The target was [Ribosomal protein bS18]-alanine N-acetyltransferase from unclassified Nitrospirota.

Target sequence: MPEILIREMQVSDIPDVLQIEHMSFTTPWSKDAFLNEIHKLYSFTKVAVLGDNIIGYICINHIMDEGHILNLAVHPDFRRQGIATKLVEDVLNGFKEIDCRHLYLEVRVSNLEAKKFYERLGFRVMGTKKDYYTYPIEDAVIMMRGL

Starting minibinder sequence: MEIRDVFLDWIKIGDRVKVELEFEIYDPETGELSTETEEEDLTIDEFEELLKELKKKYKIFFRPPQ

Predicted complex (target, then binder):
């Protein structure tokens, strides 16, 4: 069986990334948002690849001692196979090479699956932010883990 | 009036960083939230200094524009 490869996201990946993004979120990122993240100072953008197929991705900004997971998705047909874990673990290993001490993220309060997923990876709830999300309007849970 | 949270995004253009700041402003007399947006065009060193100053005072959120 082909192994799952984690590598840097490239501009040529964006069409496949957008397809997954649109299947995954009610407020999907634009093409330009992904382009900006690929070229952004202080970011990590990675894809998970099976054979020639993009099956997941993660986008992160990092500033000083903090990292922020901005986007994480896995193609619906490949979920529950540890791919999101592999993506997060790849980023955590990269943060050991820079002086990042904390990793933050937000999830919808209704997204109990994501909350459980991040808790299994050592994230803790740090608070909430009212009306953080739109379409529909919803509070966020703010989560953090140390490195 | 008080600033509560700051939303931050940026793009690198050559040796400069174009920064977008969105300040969430709370009016304790009315209980209303409003926003004010500023754009800055900074060197990398100025950008890093801005981040240090903002982090001292505010909770910073990072999300790209949709």
């Amino acid at each position: 069986m082909p192994e799952i490869l984690i590598r840097e996201m490239q501009v040529s990946d964006i069409p496949d990334v957008l397809q997954i993004e649109h299947m995954s979120f009610t407020t999907p990122w634009s093409k330009d948002a992904f382009l900006n993240e690929i070229h952004k100072l202080y970011s990590f953008t990675k894809v998970a690849v099976l054979g020639d197929n993009i099956i997941g991705y993660i986008c992160i900004n990092h500033i000083m001692d903090e990292g922020h997971i901005l986007n994480l998705a896995v193609h619906p047909d490949f979920r529950r196979q540890g791919i999101a874990t592999k993506l997060v673990e790849d980023v955590l290993n990269g943060f050991k090479e820079i002086d990042c001490r904390h990793l933050y993220l937000e999830v919808r309060v209704s997204n109990l699956e994501a909350k459980k997923f991040y808790e299994r990876l050592g994230f803790r709830v740090m608070g909430t932010k009212k009306d953080y999300y739109t379409y529909p309007i919803e509070d966020a849970v703010i989560m953090m883990r140390g490195l | 009036m008080e600033i509560r949270d700051v939303f931050l995004d940026w793009i690198k253009i050559g040796d400069r960083v174009k920064v977008e700041l969105e300040f969430e402003i709370y009016d304790p007399e009315t209980g209303e939230l409003s926003t004010e947006t500023e754009e800055e065009d900074l060197t990398i060193d100025e950008f890093e200094e801005l981040l240090k100053e903002l982090k001292k005072k505010y909770k910073i959120f990072f999300r790209p524009p949709q």

All structures and binding outcomes described here came from computed models of the complex, and none was measured.

## Trial 1: W10Q

With W10Q, predicted affinity was lower than for the parent sequence, here the starting design. In the binder's first strand, W10 had rested against target K40, N61 and I63 and hydrogen bonded to the backbone of L41. The glutamine variant could not be placed reliably. Glutamine can donate a hydrogen bond too, so the broad indole ring was probably what it failed to replace.

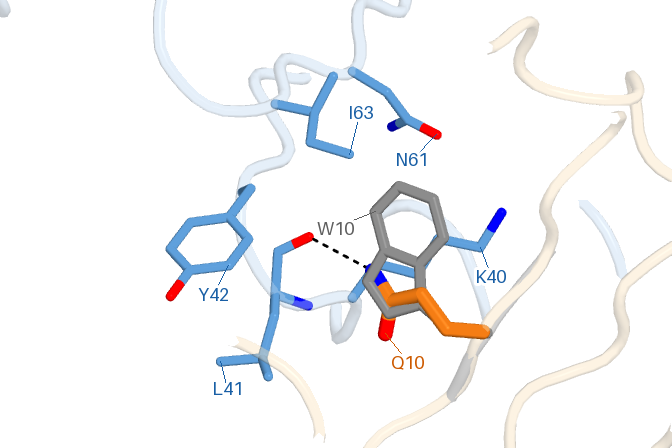
Binder W10Q near target K40, L41, Y42, N61 and I63, with the old side chain in gray, the new one in orange and target residues in blue. Only one of the repeated predictions is pictured each time, with dashes for its possible hydrogen bonds; a bond that most other predictions lack is treated as absent in the text.

## Trial 2: Q66R

Q66R left predicted affinity about the same. The binder's terminal glutamine had only grazed target T27, P28 and S30, while arginine made a backbone hydrogen bond with S30. Such a bond may be worth little at a loosely held chain end, and the parent sequence was retained.

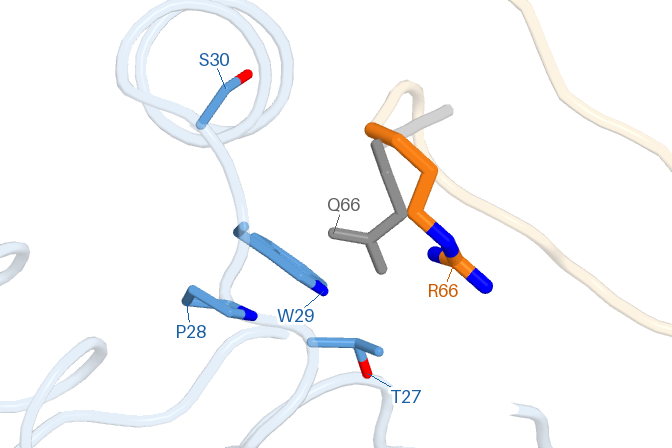
Binder Q66R beside target T27, P28, W29 and S30.

## Trial 3: F47H

The F47H variant was predicted to bind more weakly and was set aside. F47, in the binder's helix, had leaned against target Y42, whereas the histidine model gave no dependable binding arrangement. The smaller, more polar ring was likely a poorer partner for the tyrosine.

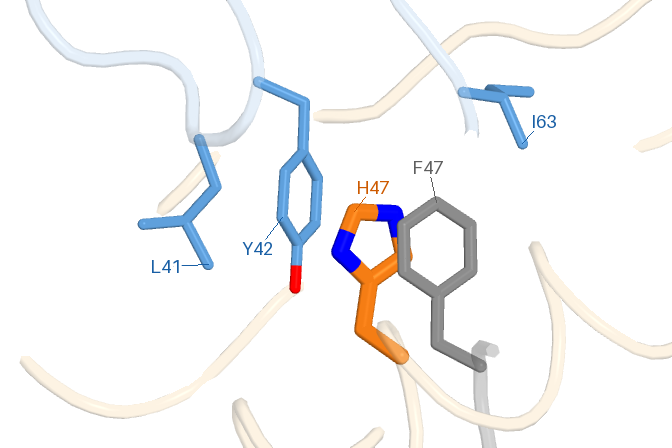
Binder F47H with target L41, Y42 and I63.

## Trial 4: P64R

The calculation showed no real preference for or against P64R. Proline in the binder's terminal loop had sat against target W29. Arginine lay along target Y132 and Y133 instead, and binder F62 picked up a contact with target H62. Trading one aromatic surface for another apparently came out even, and P64 stayed.

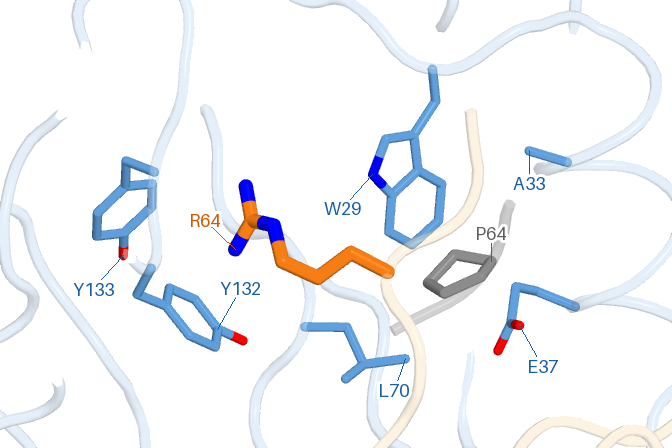
Binder P64R among target W29, A33, E37, L70, Y132 and Y133.

## Trial 5: I11Y

I11Y raised predicted affinity greatly. Isoleucine in the first strand had scarcely reached target N36, but the longer tyrosine settled against it. Neighboring binder W10 gained a backbone hydrogen bond to N36, and in the binder's tail P65 met target Y132 and Q66 met target F25. The ring probably helped seat the strand against the target's helix, with benefits that spread further. This variant became the parent sequence.

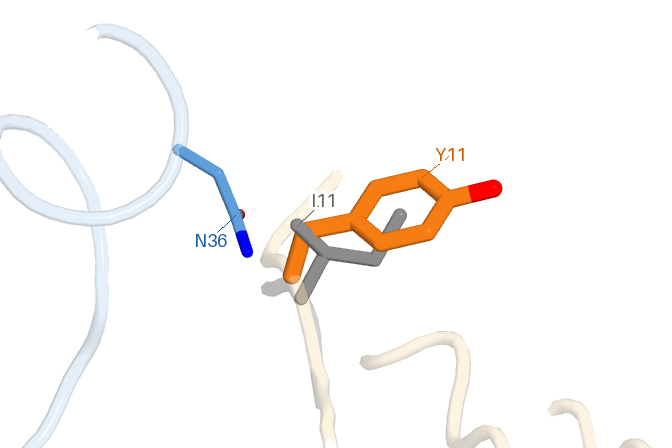
Binder I11Y next to target N36.

## Trial 6: F61D

F61D was strongly disfavored by the calculation. From the binder's fourth strand, F61 had nestled among target E106, K129, Y132 and I142, and with aspartate no trustworthy complex emerged. A short carboxylate could not cover the same nonpolar surface, and it may have been repelled by E106 despite the nearby lysine.

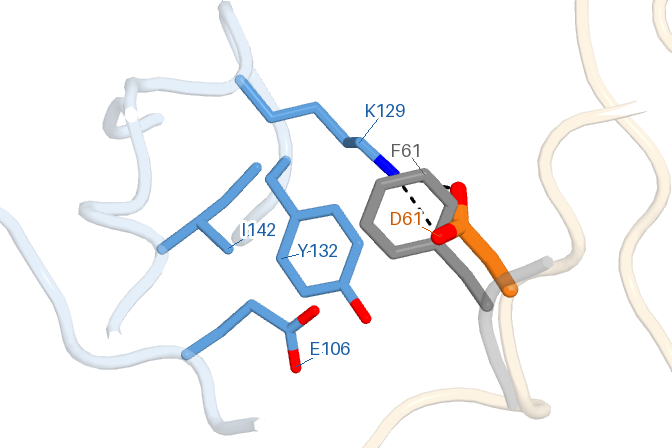
Binder F61D amid target E106, K129, Y132 and I142.

## Trial 7: D5E

The modelled interface deteriorated sharply with D5E. Both acids, in the binder's first strand, touched target K129 and formed a salt bridge with it. Elsewhere, binder P65 gained target A33, but W10 lost its backbone hydrogen bond to N36, K12 lost L41 and F61 lost E106. Accommodating the longer side chain may have shifted the binder, so even this conservative change was dropped.

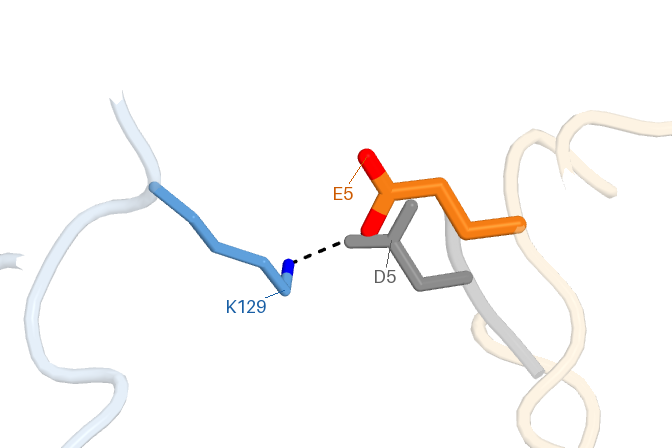
Binder D5E facing target K129.

## Trial 8: F7A/F62W

Together, F7A/F62W gave a much lower predicted affinity. Binder F7 had covered target K129 and Y132, which alanine was too short to hold. At binder position 62, tryptophan kept target I63, H68 and L70, gave up N61 and added a backbone hydrogen bond with Y132. Binder F61 also lost E106, and the tail left Y132 and F25 while touching A33. Removing one ring or enlarging the other could have been responsible, since neither change was tried alone.

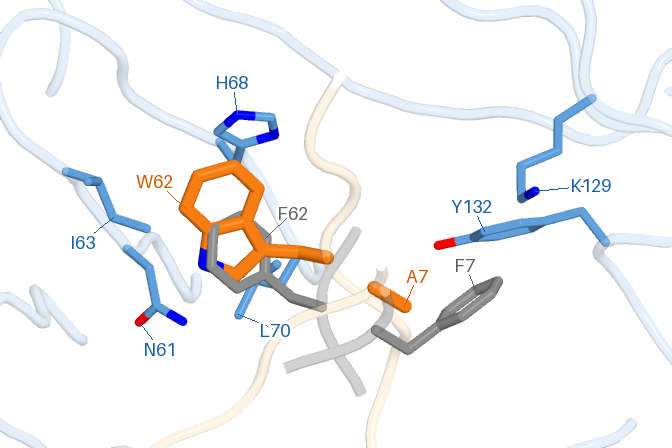
Binder F7A/F62W with target N61, I63, H68, L70, K129 and Y132.

## Trial 9: F62P

Predicted affinity fell with F62P. Proline touched the same target residues as phenylalanine, namely N61, I63, H68 and L70. Binder L51 and P65 found new contacts, but neighboring F61 lost target E106 and K129, and W10 lost its backbone hydrogen bond to N36. Proline lacks an amide hydrogen and restricts the backbone, so it may have distorted the fourth strand while filling the site less fully.

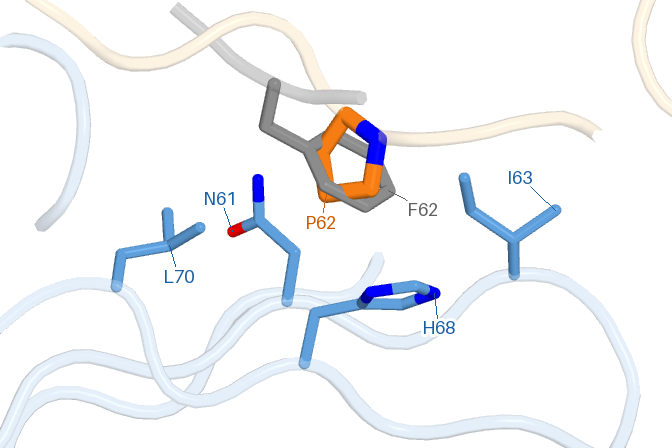
Binder F62P against target N61, I63, H68 and L70.

## Trial 10: P65A

P65A was predicted to bind more tightly. In the binder's tail, proline had contacted target Y132 and made a backbone hydrogen bond with W29, whereas alanine only brushed those residues and L70. The gains appeared next door, where binder Q66 hydrogen bonded to the backbone of target T27 and paired its own backbone with that of L70. Removing the rigid ring likely let the tail settle better, and A65 joined Y11 in the parent sequence.

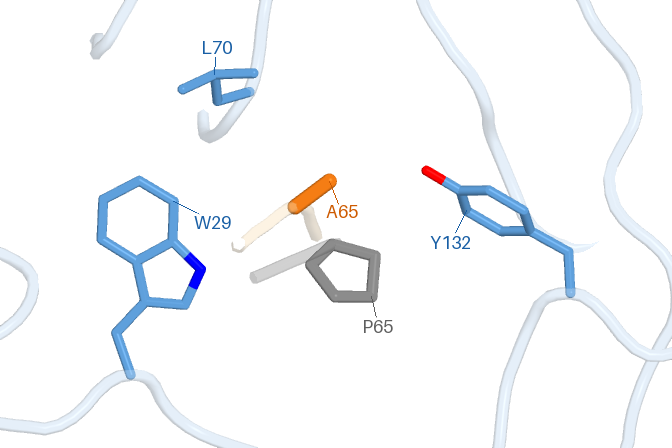
Binder P65A near target W29, L70 and Y132.

## Trial 11: T37D

T37D made no appreciable difference to the modelled interface. Neither residue, in the binder's third strand, kept in contact with the target, so the added charge had no evident partner there. Binder L51 gained a contact with target M64, but the parent sequence stood.

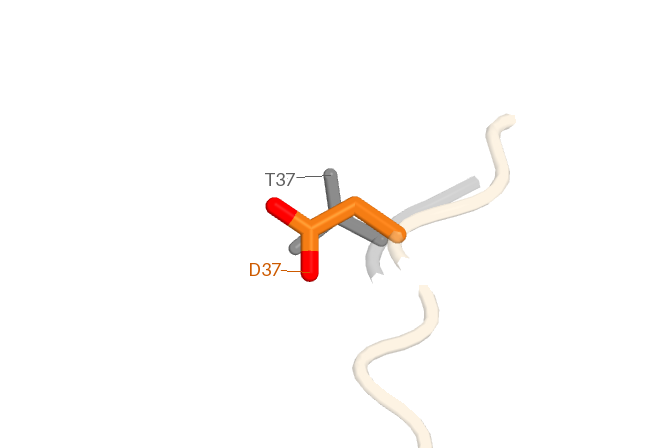
Binder T37D, with no target residue close enough to be drawn.

## Trial 12: L8N

The L8N variant was predicted to bind far more weakly. Neither side chain at this first-strand position engaged the target consistently, although binder D5 no longer lay against target K129 and F61 lost E106. Direct contacts did not explain so large a drop. Leucine may have supported the binder's own fold in a way that asparagine, polar and less suited to strands, could not.

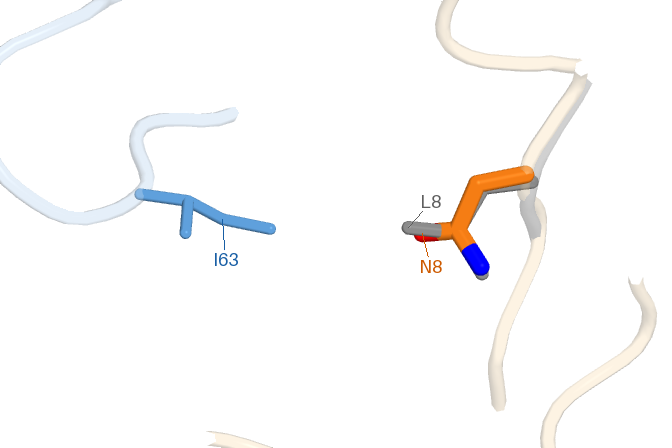
Binder L8N near target I63.

## Trial 13: L51V/R63F

The calculation disfavored L51V/R63F. In the binder's helix, L51 had spanned target Y42 and I63, but the shorter valine reached only I63. At binder loop position 63, arginine and phenylalanine alike hardly met target K40. Binder F47 gained I63, while E48 lost its side-on contact with Y42 and F62 lost L70. Thinner coverage of Y42 was a plausible cause, though the paired changes could not be separated.

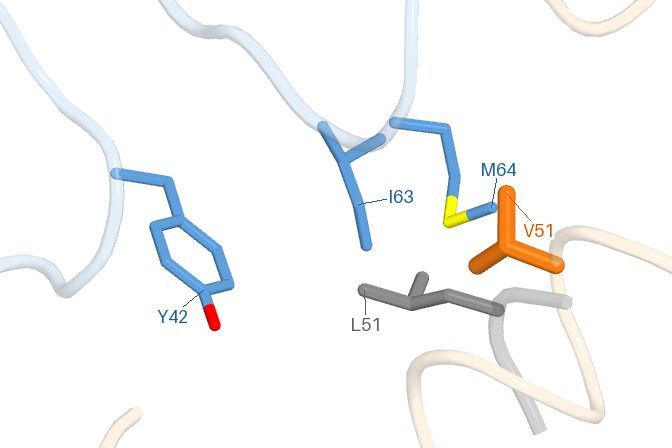
Binder L51V with target Y42, I63 and M64.

## Trial 14: F62N

With F62N, the modelled interface deteriorated. Asparagine stayed against target H68 and L70 and hydrogen bonded to H68, but it let go of N61 and I63. Binder D5 and F7 also slipped off the side chain of target K129, and F61 lost E106. The new polar bond apparently could not make up for the phenyl ring's coverage of this largely nonpolar patch.

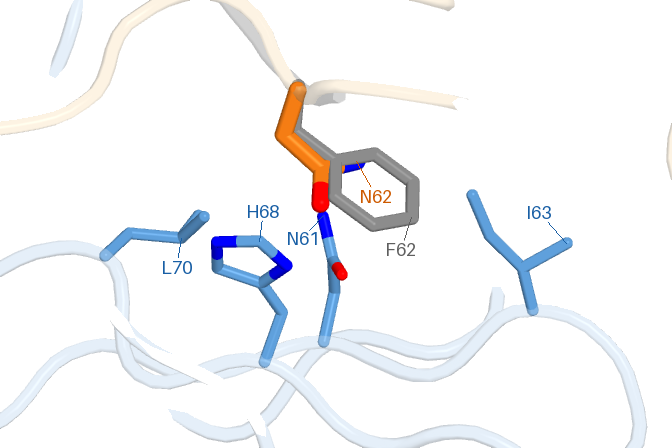
Binder F62N beside target N61, I63, H68 and L70.

## Trial 15: D9N/E48D

Predicted affinity was higher with D9N/E48D. Binder D9 had formed a salt bridge with target K40, but it also sat near the like charge of target E37. Neutral asparagine removed that conflict and hydrogen bonded to N36 and K40. In the binder's helix, D48 kept the hydrogen bond to target Y42 without lying against it as E48 had, and binder D5 eased away from K129. Relief of repulsion was a reasonable explanation, but neither change was isolated. Both passed into the parent sequence.

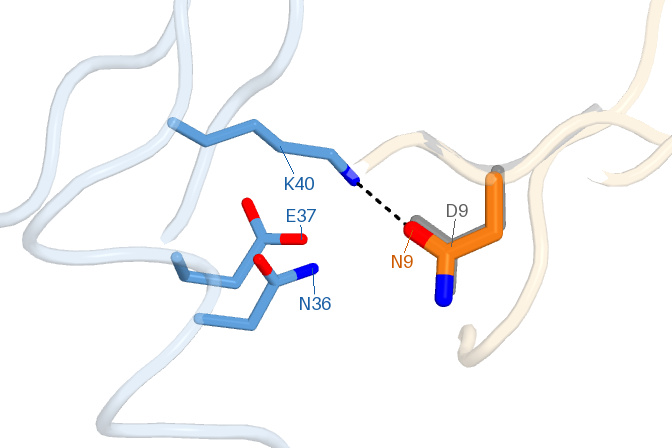
Binder D9N among target N36, E37 and K40.

## Trial 16: L51I/A65Q

The L51I/A65Q variant was predicted to bind more weakly. Like valine earlier, isoleucine kept target I63 but lost Y42, while binder F47 gained I63. Binder A65, which by now rested on target L70, gave way to a glutamine that lay against Y132 and hydrogen bonded to its backbone. Meanwhile binder Q66 lost its hydrogen bonds to target E21 and the L70 backbone, and F62 lost N61. Either the beta-branched residue in the helix or a displaced tail could have been costly.

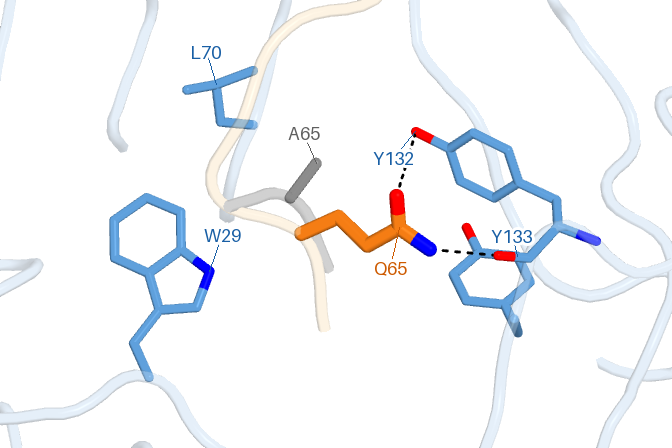
Binder A65Q near target W29, L70, Y132 and Y133.

## Trial 17: F62T/P64Y

Predicted affinity dropped steeply with F62T/P64Y. Threonine kept target L70 and made a backbone hydrogen bond with Y132, but abandoned N61, I63 and H68. Tyrosine retained proline's contact with target W29, added a backbone hydrogen bond to it, touched L70 and hydrogen bonded to E37 and K40. Binder D5 and I60 also gained contacts. These additions did not rescue the variant. Losing F62 probably contributed, as earlier trials suggested, but the tyrosine's own effect remained unknown.

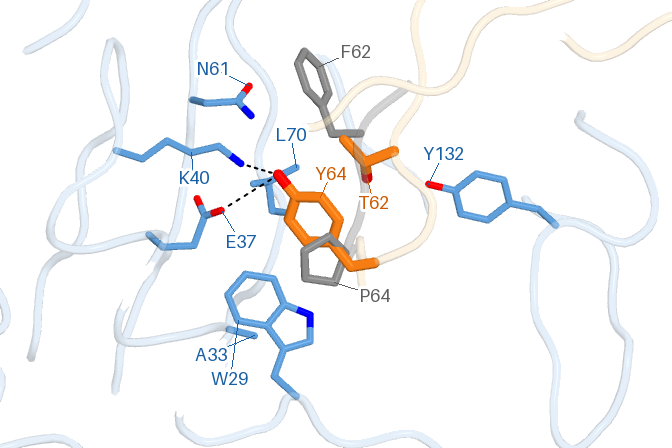
Binder F62T/P64Y with target W29, A33, E37, K40, N61, L70 and Y132.

## Trial 18: K12L

K12L was predicted to bind about as tightly as the parent sequence, which was kept. Lysine and leucine in the binder's first strand both lay against target L41. This contact seemed to need only a stretch of hydrocarbon, which either side chain could supply.

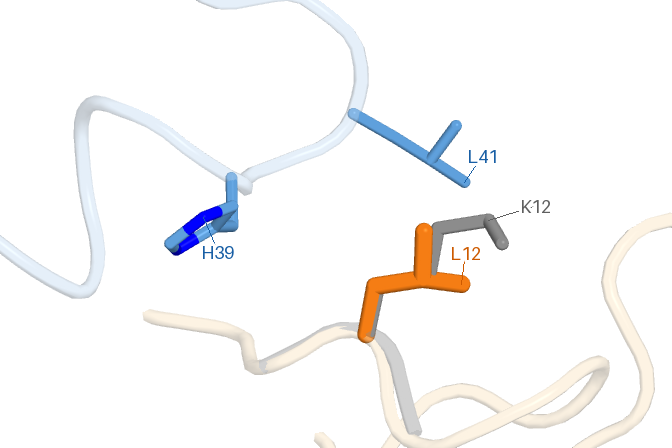
Binder K12L beside target H39 and L41.

## Trial 19: I13R

The calculation was essentially indifferent to I13R. Neither residue at this first-strand position made a lasting contact with the target, which probably explained the tolerance for a new charge. The parent sequence again stayed as it was.

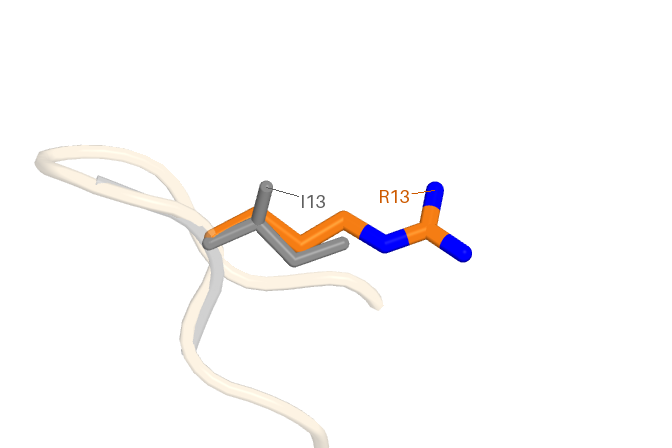
Binder I13R, with no target residue near enough to be shown.

## What the predictions favored

The best design carried D9N/I11Y/E48D/P65A. Its complex was modelled with confidence, and its predicted affinity was much higher than that of the starting design.

Final sequence: MEIRDVFLNWYKIGDRVKVELEFEIYDPETGELSTETEEEDLTIDEFDELLKELKKKYKIFFRPAQ

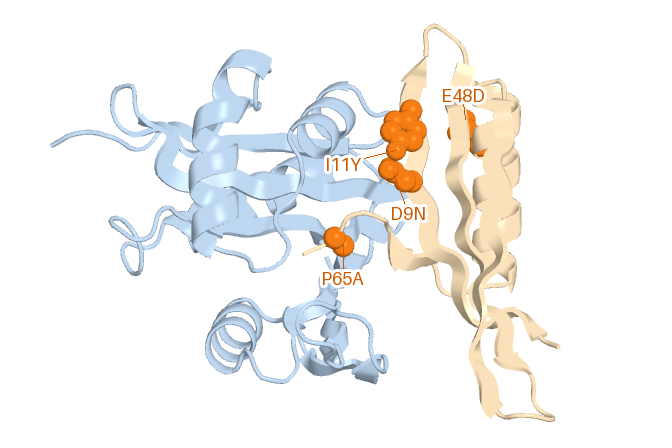
The whole final complex, with the target in pale blue, the binder in pale orange and side chains that differ from the start as orange spheres.

The predictions favored aromatic side chains across the interface. Binder W10 covered target K40, N61 and I63, Y11 met N36, and F47 met Y42. Binder F61 sat among target E106, K129, Y132 and I142, with F7 sharing K129 and Y132, while F62 covered N61, I63, H68 and L70. Every variant that replaced F62 fared worse, even when it gained hydrogen bonds. Leucine at binder position 51 bridged target Y42 and I63, which valine and isoleucine did not manage in their paired trials.

Around these rings, the favored polar residues were short. Binder D5 paired with target K129, and neutral N9 near target E37 was favored in combination with D48, which bonded to Y42. Salt bridges from binder E24 to target K129, and from binder K55 to target D65 and E66, were present but untested. In the tail, a small A65 appeared to let Q66 reach target E21, F25, T27, W29, L70, N71 and Y133.

The calculations argued against small or polar replacements for the binder's interface rings, proline at position 62, a longer acid at position 5, and asparagine in place of L8, even though that leucine had no stable hold on the target. The single changes tried at binder positions 12, 13, 37 and 64 were tolerated but brought no predicted gain.